A proline sits in a loop just past the first helix of the target, a signal-transducing histidine kinase (possibly a single domain of it). That helix, the loop and the face of a neighboring sheet form the site for a 65-residue minibinder with two helices. Every verdict on binding here, like every structure, is computed rather than measured.

Target sequence: MEDKYFYRKIIDEIPLPVYVFQDGDLMFFNQAFVEYSRYNRDELKGVNFLDLIHPAYRDTLVAQTRLALSGQHKNLPPEPEIQVLRKNGEARWVRISPRIIEYNGQPAVLGVVADVTEYKHS

Starting binder: MSEEEELEEIARKLRDIIHRLMEFFVGIGNNDDEPPEFEPFMSSILQEMIADLLKKLLRLAEKKQ

Predicted starting complex, target first:
């Protein structure tokens, strides 16, 4: 029983983008992430995660990630809505639900993404 | 509860959430090639549930490595 294959299969069935971020790298991403980003899998293997974030929101994401990894939840703002970039340059509003996990024996961030562009008016 | 039973329960819950999400997409009549956009309130609830279940799932998978 190869639990890694089992877990990948069910995670690929989730219709929301899922990723694991560690040390600046995308360590894992599901099929919905691939389709949402408009990149193919080979392109995503070499991408810097921050390049997928609209430049205006990179500092916000970095600050939130640092607070989450430090365990300082009392200083976290409400779940922010940020902009991300598809390969074609299209900006989309998303909400990310981060969780701190252990991945390959080290801290990492698991993210689940929901597109909220339809509900933005500014 | 054994680890195997816990894994099976998590997988069942994830599949239930996936099924509800797919019914939501079909129920709004989206015929585009693009995935439908998710309502903010529904997104928040299901998104958090998925994130929590995935955290548990990956913790158990890491233990087996």
């Amino acid at each position: 029983m190869e639990d890694k294959y089992f877990y990948r299969k069910i995670i690929d069935e989730i219709p929301l983008p899922v990723y694991v971020f560690q040390d600046g790298d995308l360590m894992f991403f599901n099929q919905a992430f691939v389709e949402y980003s408009r990149y193919n899998r080979d392109e995503l293997k070499g991408v810097n995660f921050l390049d997928l974030i609209h430049p205006a929101y990179r500092d916000t994401l970095v600050a939130q990630t640092r607070l989450a990894l430090s365990g300082q939840h009392k200083n976290l703002p409400p779940e922010p809505e940020i902009q991300v970039l598809r390969k074609n340059g299209e900006a989309r509003w998303v909400r990310i639900s981060p969780r701190i996990i252990e991945y390959n024996g080290q801290p990492a961030v698991l993210g689940v993404v929901a597109d909220v562009t339809e509900y933005k008016h500014s | 509860m054994s680890e195997e039973e816990e894994l099976e329960e998590i997988a069942r819950k994830l599949r239930d959430i996936i099924h509800r999400l797919m019914e939501f997409f079909v129920g709004i009549g989206n015929n585009d090639d693009e995935p439908p956009e998710f309502e903010p309130f529904m997104s928040s609830i299901l998104q958090e549930m998925i994130a929590d279940l995935l955290k548990k799932l990956l913790r158990l998978a890491e233990k087996k490595q």

Each trial edits the running best, at first the starting binder, and is compared with it. Edits always refer to binder positions.

## Trial 1: Positions 34, 44 and 54

Q: What would you expect E34P+S44Q+L54A to do to the strength of binding, if anything?

A: Probably weaken it greatly, so the edits are dropped. In the starting binder, L54 on the second helix nestles among target I11, I14, V18 and L110. Binder E34, in the loop, forms salt bridges with target R38 and R86, while binder S44 grazes target R95. The variant cannot be placed reliably on the target. Alanine plausibly leaves a hydrophobic hollow unfilled, but the other edits may share the blame.

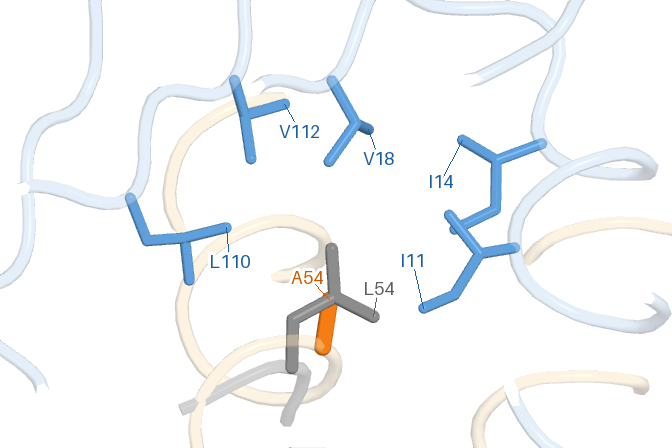
L54A is laid onto the earlier design's pose, with the old side chain gray, the new one orange, and target I11, I14, V18, L110 and V112 blue. Dashes in these pictures mark polar contacts in a single prediction; the text follows the consensus of the predictions, so the two can differ.

## Trial 2: Position 25

Q: In which direction do you predict F25R shifts affinity for the target?

A: Upward; predicted affinity rises, and F25R enters the running best. On the binder's first helix, F25 rests against target P15, the loop proline, whereas arginine finds no lasting partner. Binder F38 now meets that proline, while binder E39 and K64 lose touch with target Y119 and D3, respectively. Arginine may suit a partly exposed position better, though the contacts do not clearly explain the gain.

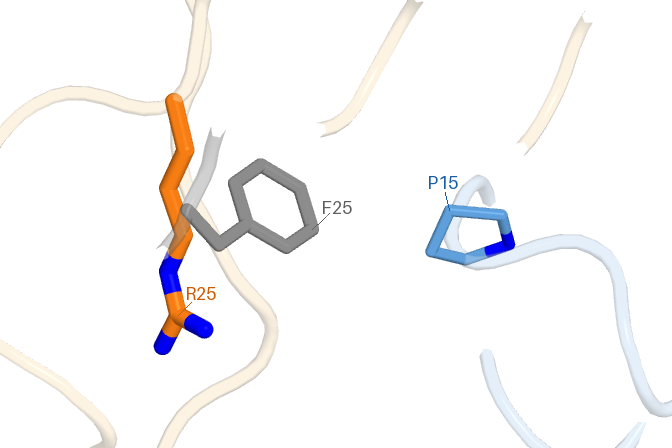
F25R is shown with target P15.

## Trial 3: Position 15

Q: Does predicted binding survive R15A intact?

A: No, it weakens sharply in the model, and arginine stays. Binder R15 lies across target I10 and forms a salt bridge with target E13. Alanine loses the bridge and hardly reaches the isoleucine. Arginine has a nonpolar stem as well as a charged tip, and losing that stem's reach may be the main cost.

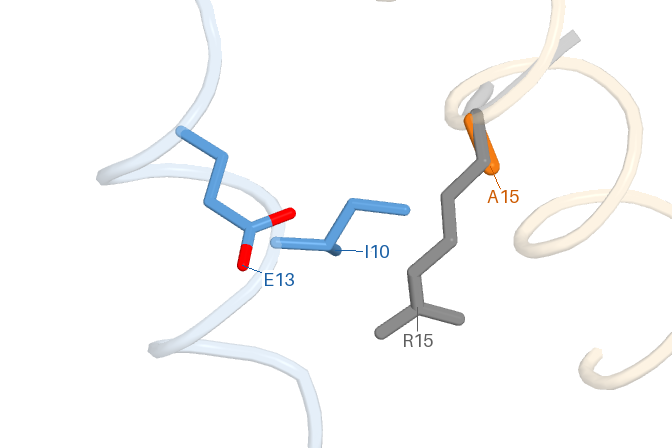
R15A is shown with target I10 and E13.

## Trial 4: Position 7

Q: What effect, if any, would you expect L7I to have on binding strength?

A: Probably none; the prediction is about the same, and the running best stands. Binder L7 leans on target Y7, while isoleucine leans on the adjacent target F6. Trading one aromatic neighbor for another appears to be an even exchange.

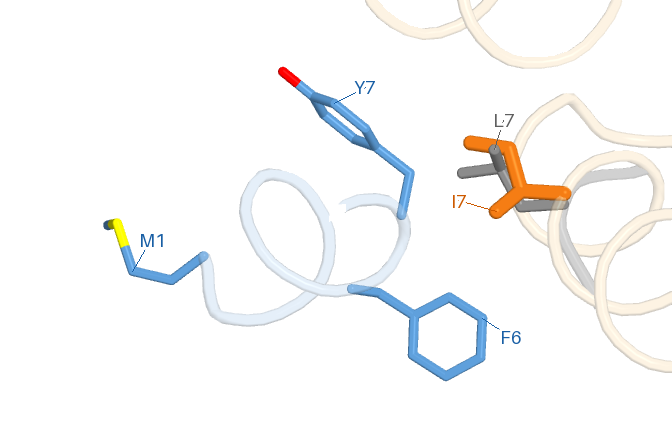
L7I is shown with target M1, F6 and Y7.

## Trial 5: Position 55

Q: Which way do you predict K55D moves affinity?

A: Downward; computed affinity drops, so lysine stays. Binder K55 stretches along target R99 and I101 and hydrogen-bonds to the backbone of target I100. Aspartate keeps only the contact with target R99, although binder R59 takes over the backbone bond. A negative charge looks attractive beside arginine, but side-chain length seems to matter more here.

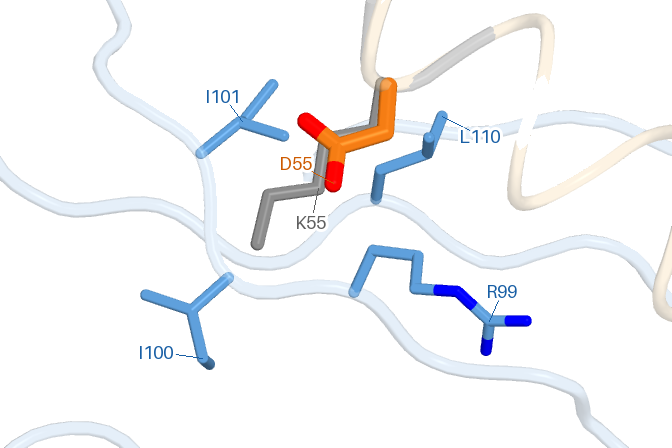
K55D is shown with target R99, I100, I101 and L110.

## Trial 6: Position 21

Q: Does modelled binding come through L21V intact?

A: No, it is predicted to weaken, and the edit is set aside. Binder L21 spans target P15 and L16, but valine reaches only the proline. Binder F38 also leaves that proline, and salt bridges to target R38 and R92 disappear. Valine is probably too short to cover this loop.

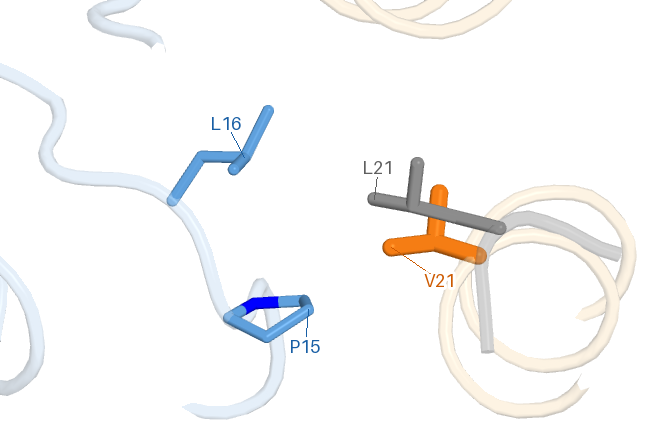
L21V is shown with target P15 and L16.

## Trial 7: Positions 4, 7 and 50

Q: What would you expect E4D+L7I+I50Y to do to binding, if anything?

A: Probably weaken it severely, and none of the edits is kept. Beforehand, binder E4 has no stable partner, binder L7 touches target Y7, and binder I50 fits against target I14 and V112. No trustworthy bound arrangement emerges for the variant. Since L7I alone changes little, suspicion falls on tyrosine crowding a snug nonpolar space, though that edit is not isolated.

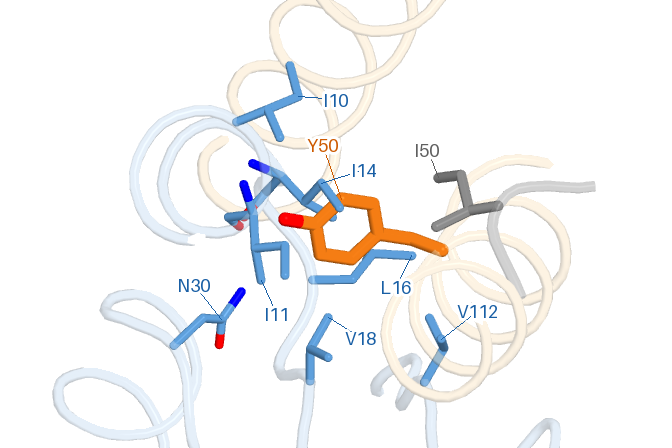
I50Y is laid onto the earlier design's pose, among target residues including I14, L16, V18 and V112.

## Trial 8: Position 57

Q: Can you predict the direction in which L57V shifts affinity?

A: Downward; predicted affinity falls, and leucine remains. Binder L57 contacts both Y7 and I11 on the target's first helix, while valine retains only the tyrosine. A new contact between binder L58 and target I101 apparently fails to make up for the shorter reach.

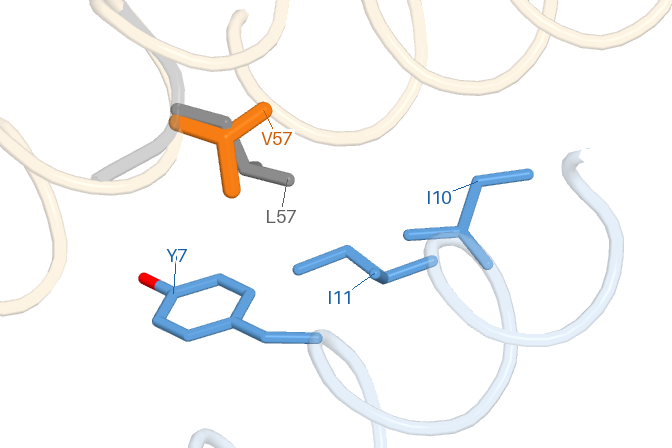
L57V is shown with target Y7, I10 and I11.

## Trial 9: Position 58

Q: Does predicted binding survive L58R intact?

A: No, the model has it weakening greatly, so the edit is dropped. Binder L58 sits against target L110, and with arginine the binder has no dependable placement. The likely reason is the cost of pushing a charge into a hydrophobic patch, away from water.

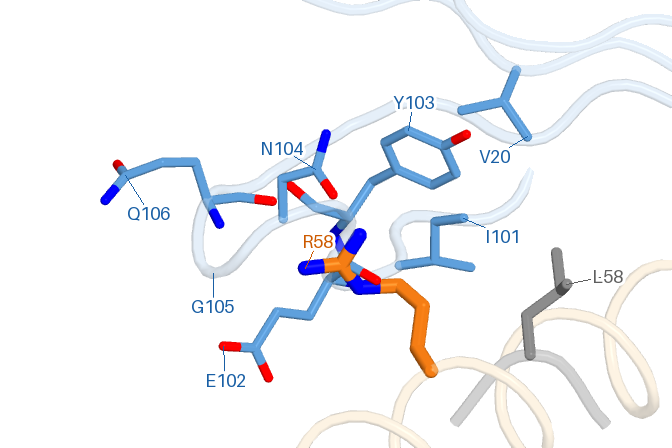
L58R is laid onto the earlier design's pose, near target residues including V20, I101 and Y103.

## Trial 10: Position 48

Q: How would you expect E48L to affect binding strength, if at all?

A: Probably hardly at all, and the running best is unchanged. Binder E48 hydrogen-bonds to target S97 and holds target R99 through a salt bridge and a backbone hydrogen bond, but it also sits against the negative target E79. Leucine keeps only that last contact, while binder Q47 gains a hydrogen bond to target R95. Relief from repulsion may offset the lost bonds.

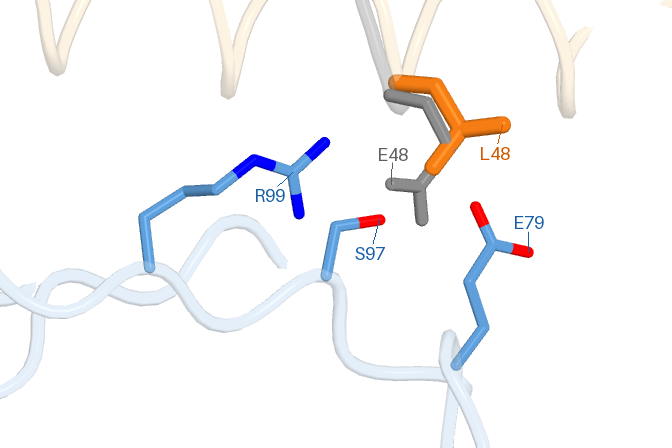
E48L is shown with target E79, S97 and R99.

## Trial 11: Positions 11, 24 and 61

Q: In which direction do you predict A11L+F24H+A61L shifts affinity?

A: Neither; predicted affinity is about level, and the edits are not adopted. Binder A11 only brushes target I10, whereas leucine settles against target Y7 and I10. Binder position 24 has no settled contact either way, and position 61 meets target Y7 as alanine or leucine. Meanwhile, binder L57 loses target I11, and the salt bridges from binder R15 to target E13 and binder E37 to target R92 break. Gains and losses may cancel.

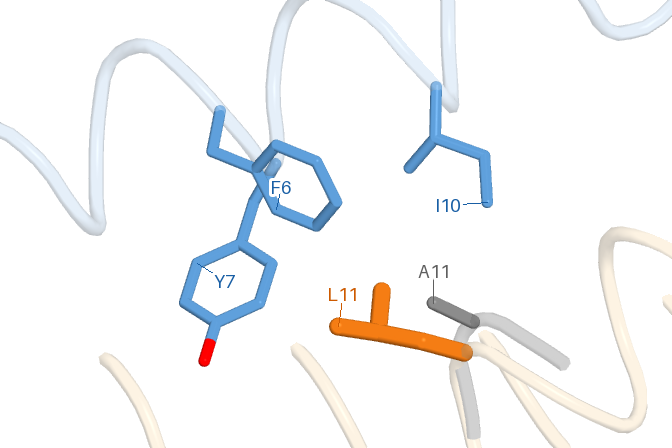
A11L is shown with target F6, Y7 and I10.

## Trial 12: Position 40

Q: Is computed binding left intact by P40I?

A: No, it is predicted to weaken, and the running best stands. Proline and isoleucine both touch target Y119, but the binder's backbone hydrogen bond to target R95 is lost. So are salt bridges to target R38 and R92, along with a repulsion from target E118. The start of the binder's second helix may shift, though these contacts do not establish the cause.

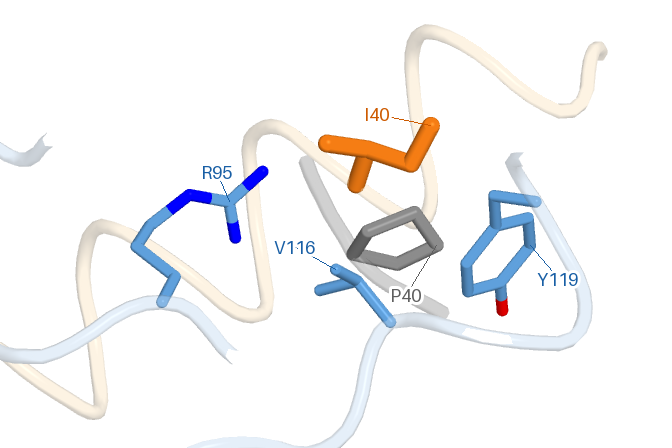
P40I is shown with target R95, V116 and Y119.

## Trial 13: Positions 40, 58 and 61

Q: What would you expect P40L+L58F+A61L to do to the strength of binding?

A: Probably strengthen it, and all three edits join the running best. Where binder L58 meets only target L110, phenylalanine fills a pocket lined by target I11, V20, F28, I101, Y103 and L110. Binder L40 keeps target Y119 but sheds the same contacts as isoleucine does, and binder L61 stays on target Y7. Binder Q47 gains a hydrogen bond to target R95, and binder K64 regains its salt bridge with target D3. Filling the pocket is the most plausible explanation, but no edit here is tested alone.

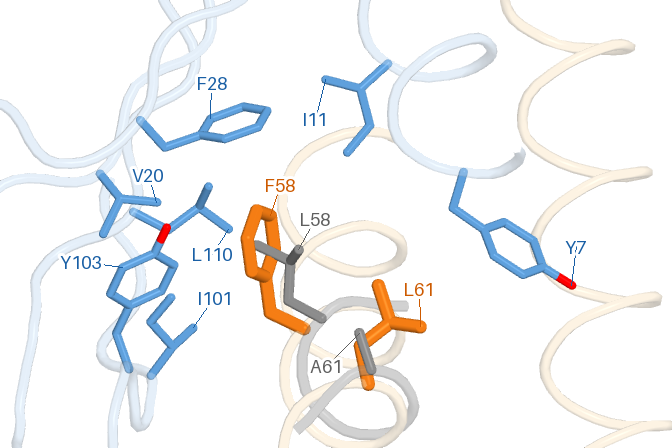
L58F+A61L is shown with target Y7, I11, V20, F28, I101, Y103 and L110.

## Trial 14: Positions 7, 47 and 48

Q: Which way do you predict L7I+Q47A+E48R moves affinity?

A: Neither way; modelled affinity is about the same, so the edits are left out. Binder Q47 lies against target L16, S97 and V112 and hydrogen-bonds to target R95, S97 and V112. Alanine gives up nearly all of this. Arginine at binder position 48 loses the bonds to target S97 and R99 but turns repulsion from target E79 into a salt bridge, while binder I7 stays on target Y7. The new bridge, with fresh hydrogen bonds elsewhere to target R95 and Y119, may balance the losses.

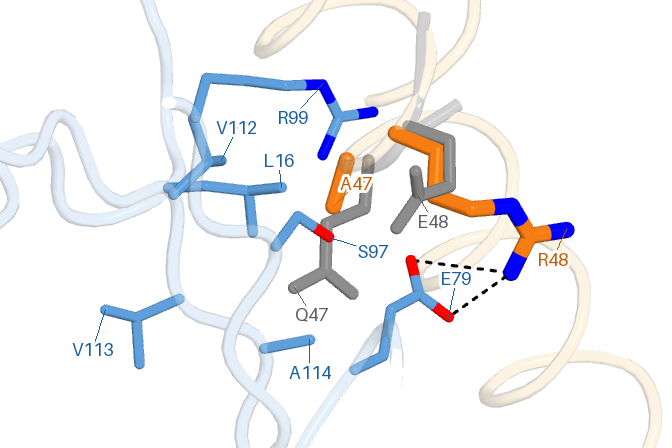
Q47A+E48R is shown with target residues including L16, E79, S97, R99 and V112.

## Trial 15: Positions 47, 52 and 62

Q: Does predicted binding survive Q47R+D52Y+E62K intact?

A: No, it weakens in the model, and the edits are discarded. Binder R47 pairs with target E79 but lacks glutamine's bonds to the backbone of target R95 and V112. D52Y removes a salt bridge with target R99. E62K replaces repulsion from target E102 with attraction, yet loses target Y103 and the bonds to the backbone of target N104 and G105. The new charge pairs seem not to repay what is lost, though no single edit can be blamed.

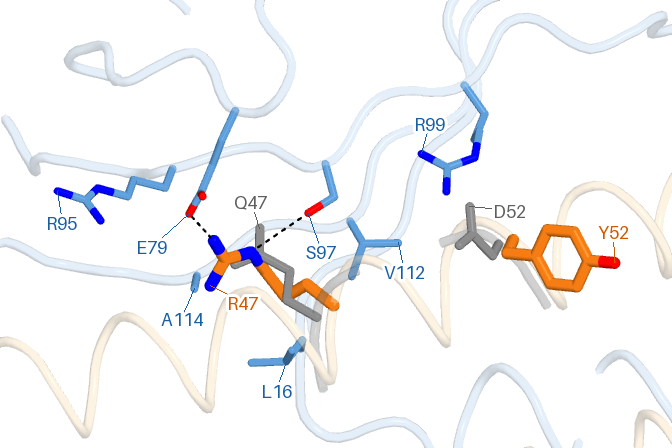
Q47R+D52Y is shown with target residues including E79, R95, S97, R99 and V112.

## Trial 16: Positions 15, 18 and 34

Q: What change in binding, if any, would you expect from R15K+I18M+E34D?

A: Probably none to speak of, and the running best holds. Binder K15 still covers target I10, without arginine's salt bridge to target E13. Binder M18 meets target E13, I14 and P15 just as isoleucine does, and E34D loses only a glancing contact with target E118. Set beside R15A, this suggests that length matters more than the bridge at binder position 15.

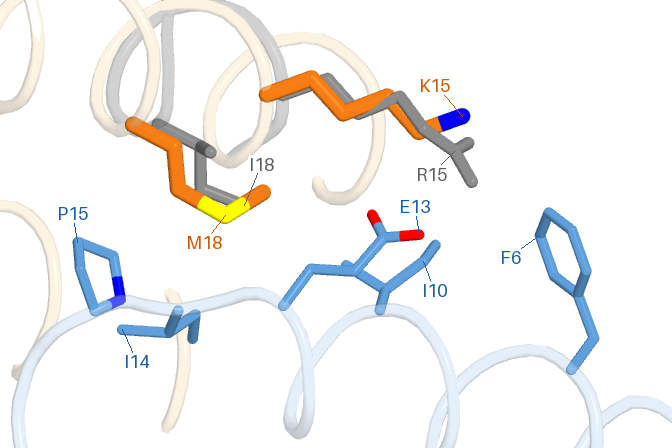
R15K+I18M is shown with target F6, I10, E13, I14 and P15.

## Trial 17: Position 44

Q: In which direction do you predict S44L shifts affinity?

A: Neither; computed affinity is essentially unchanged, and the running best stays as it is. Serine skims target R95, and leucine lies more fully against it, but binder Q47 loses a hydrogen bond to the same arginine. The exchange appears roughly even.

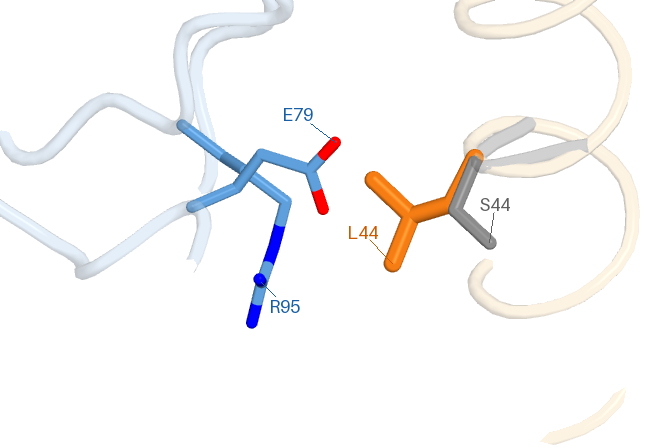
S44L is shown with target E79 and R95.

## Trial 18: Positions 4, 43 and 44

Q: Does modelled binding survive E4D+S43L+S44L intact?

A: Yes, and it is predicted to improve, so all three edits are kept. Binder S43 scarcely reaches target R95, whereas leucine tucks against target L16 and A114. Binder L44 again covers target R95, and binder Q47 again loses a bond there. Binder D4 comes close to the like-charged target D3, where glutamate has no regular partner. Binder E39 and Q47 also gain target Y119 and A114, respectively. With S44L neutral alone, the hydrophobic contact from S43L is the likeliest cause, although it is not isolated.

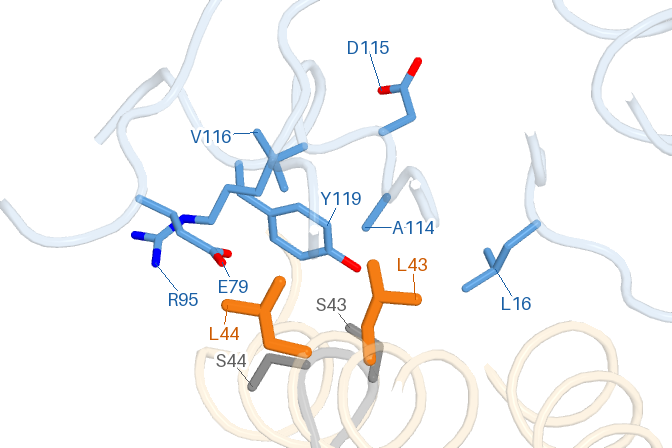
S43L+S44L is shown with target residues including L16, R95, A114 and Y119.

## What this target wants

The overall best design carries E4D+F25R+P40L+S43L+S44L+L58F+A61L. It is predicted to bind far better than the starting binder, and its interface is modelled with confidence.

Final binder: MSEDEELEEIARKLRDIIHRLMEFRVGIGNNDDEPPEFELFMLLILQEMIADLLKKLFRLLEKKQ

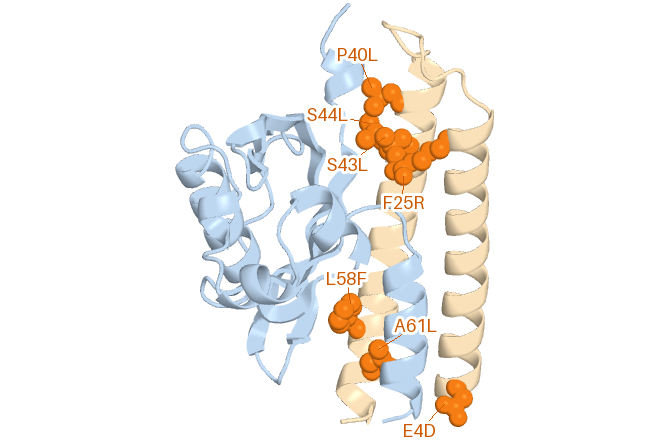
The final complex shows the target in pale blue and the binder in pale orange, with side chains that differ from the start as orange spheres.

The predictions favor a hydrophobic stripe along the binder's second helix: I50, L54, L57 and F58 against the target's first helix and sheet, extended by L43 toward target L16 and A114. An aromatic ring appears to suit binder position 58, and aliphatic side chains positions 43, 50 and 54, though this evidence comes from combined edits. On the binder's first helix, the predictions favor a long side chain at position 15 over target I10, leucine at 21 across target P15 and L16, and arginine over phenylalanine at 25.

Around that core, they favor lysine over aspartate at binder position 55, reaching along target R99 to I101. Binder positions 7, 44 and 48 tolerate the replacements tried singly, and a new salt bridge is no guarantee of a predicted gain.

In the binder, the predictions argue against shortening positions 15, 21, 55 or 57, placing arginine at 58, or introducing isoleucine alone at 40. Less directly, they also warn against shrinking 54 or enlarging 50.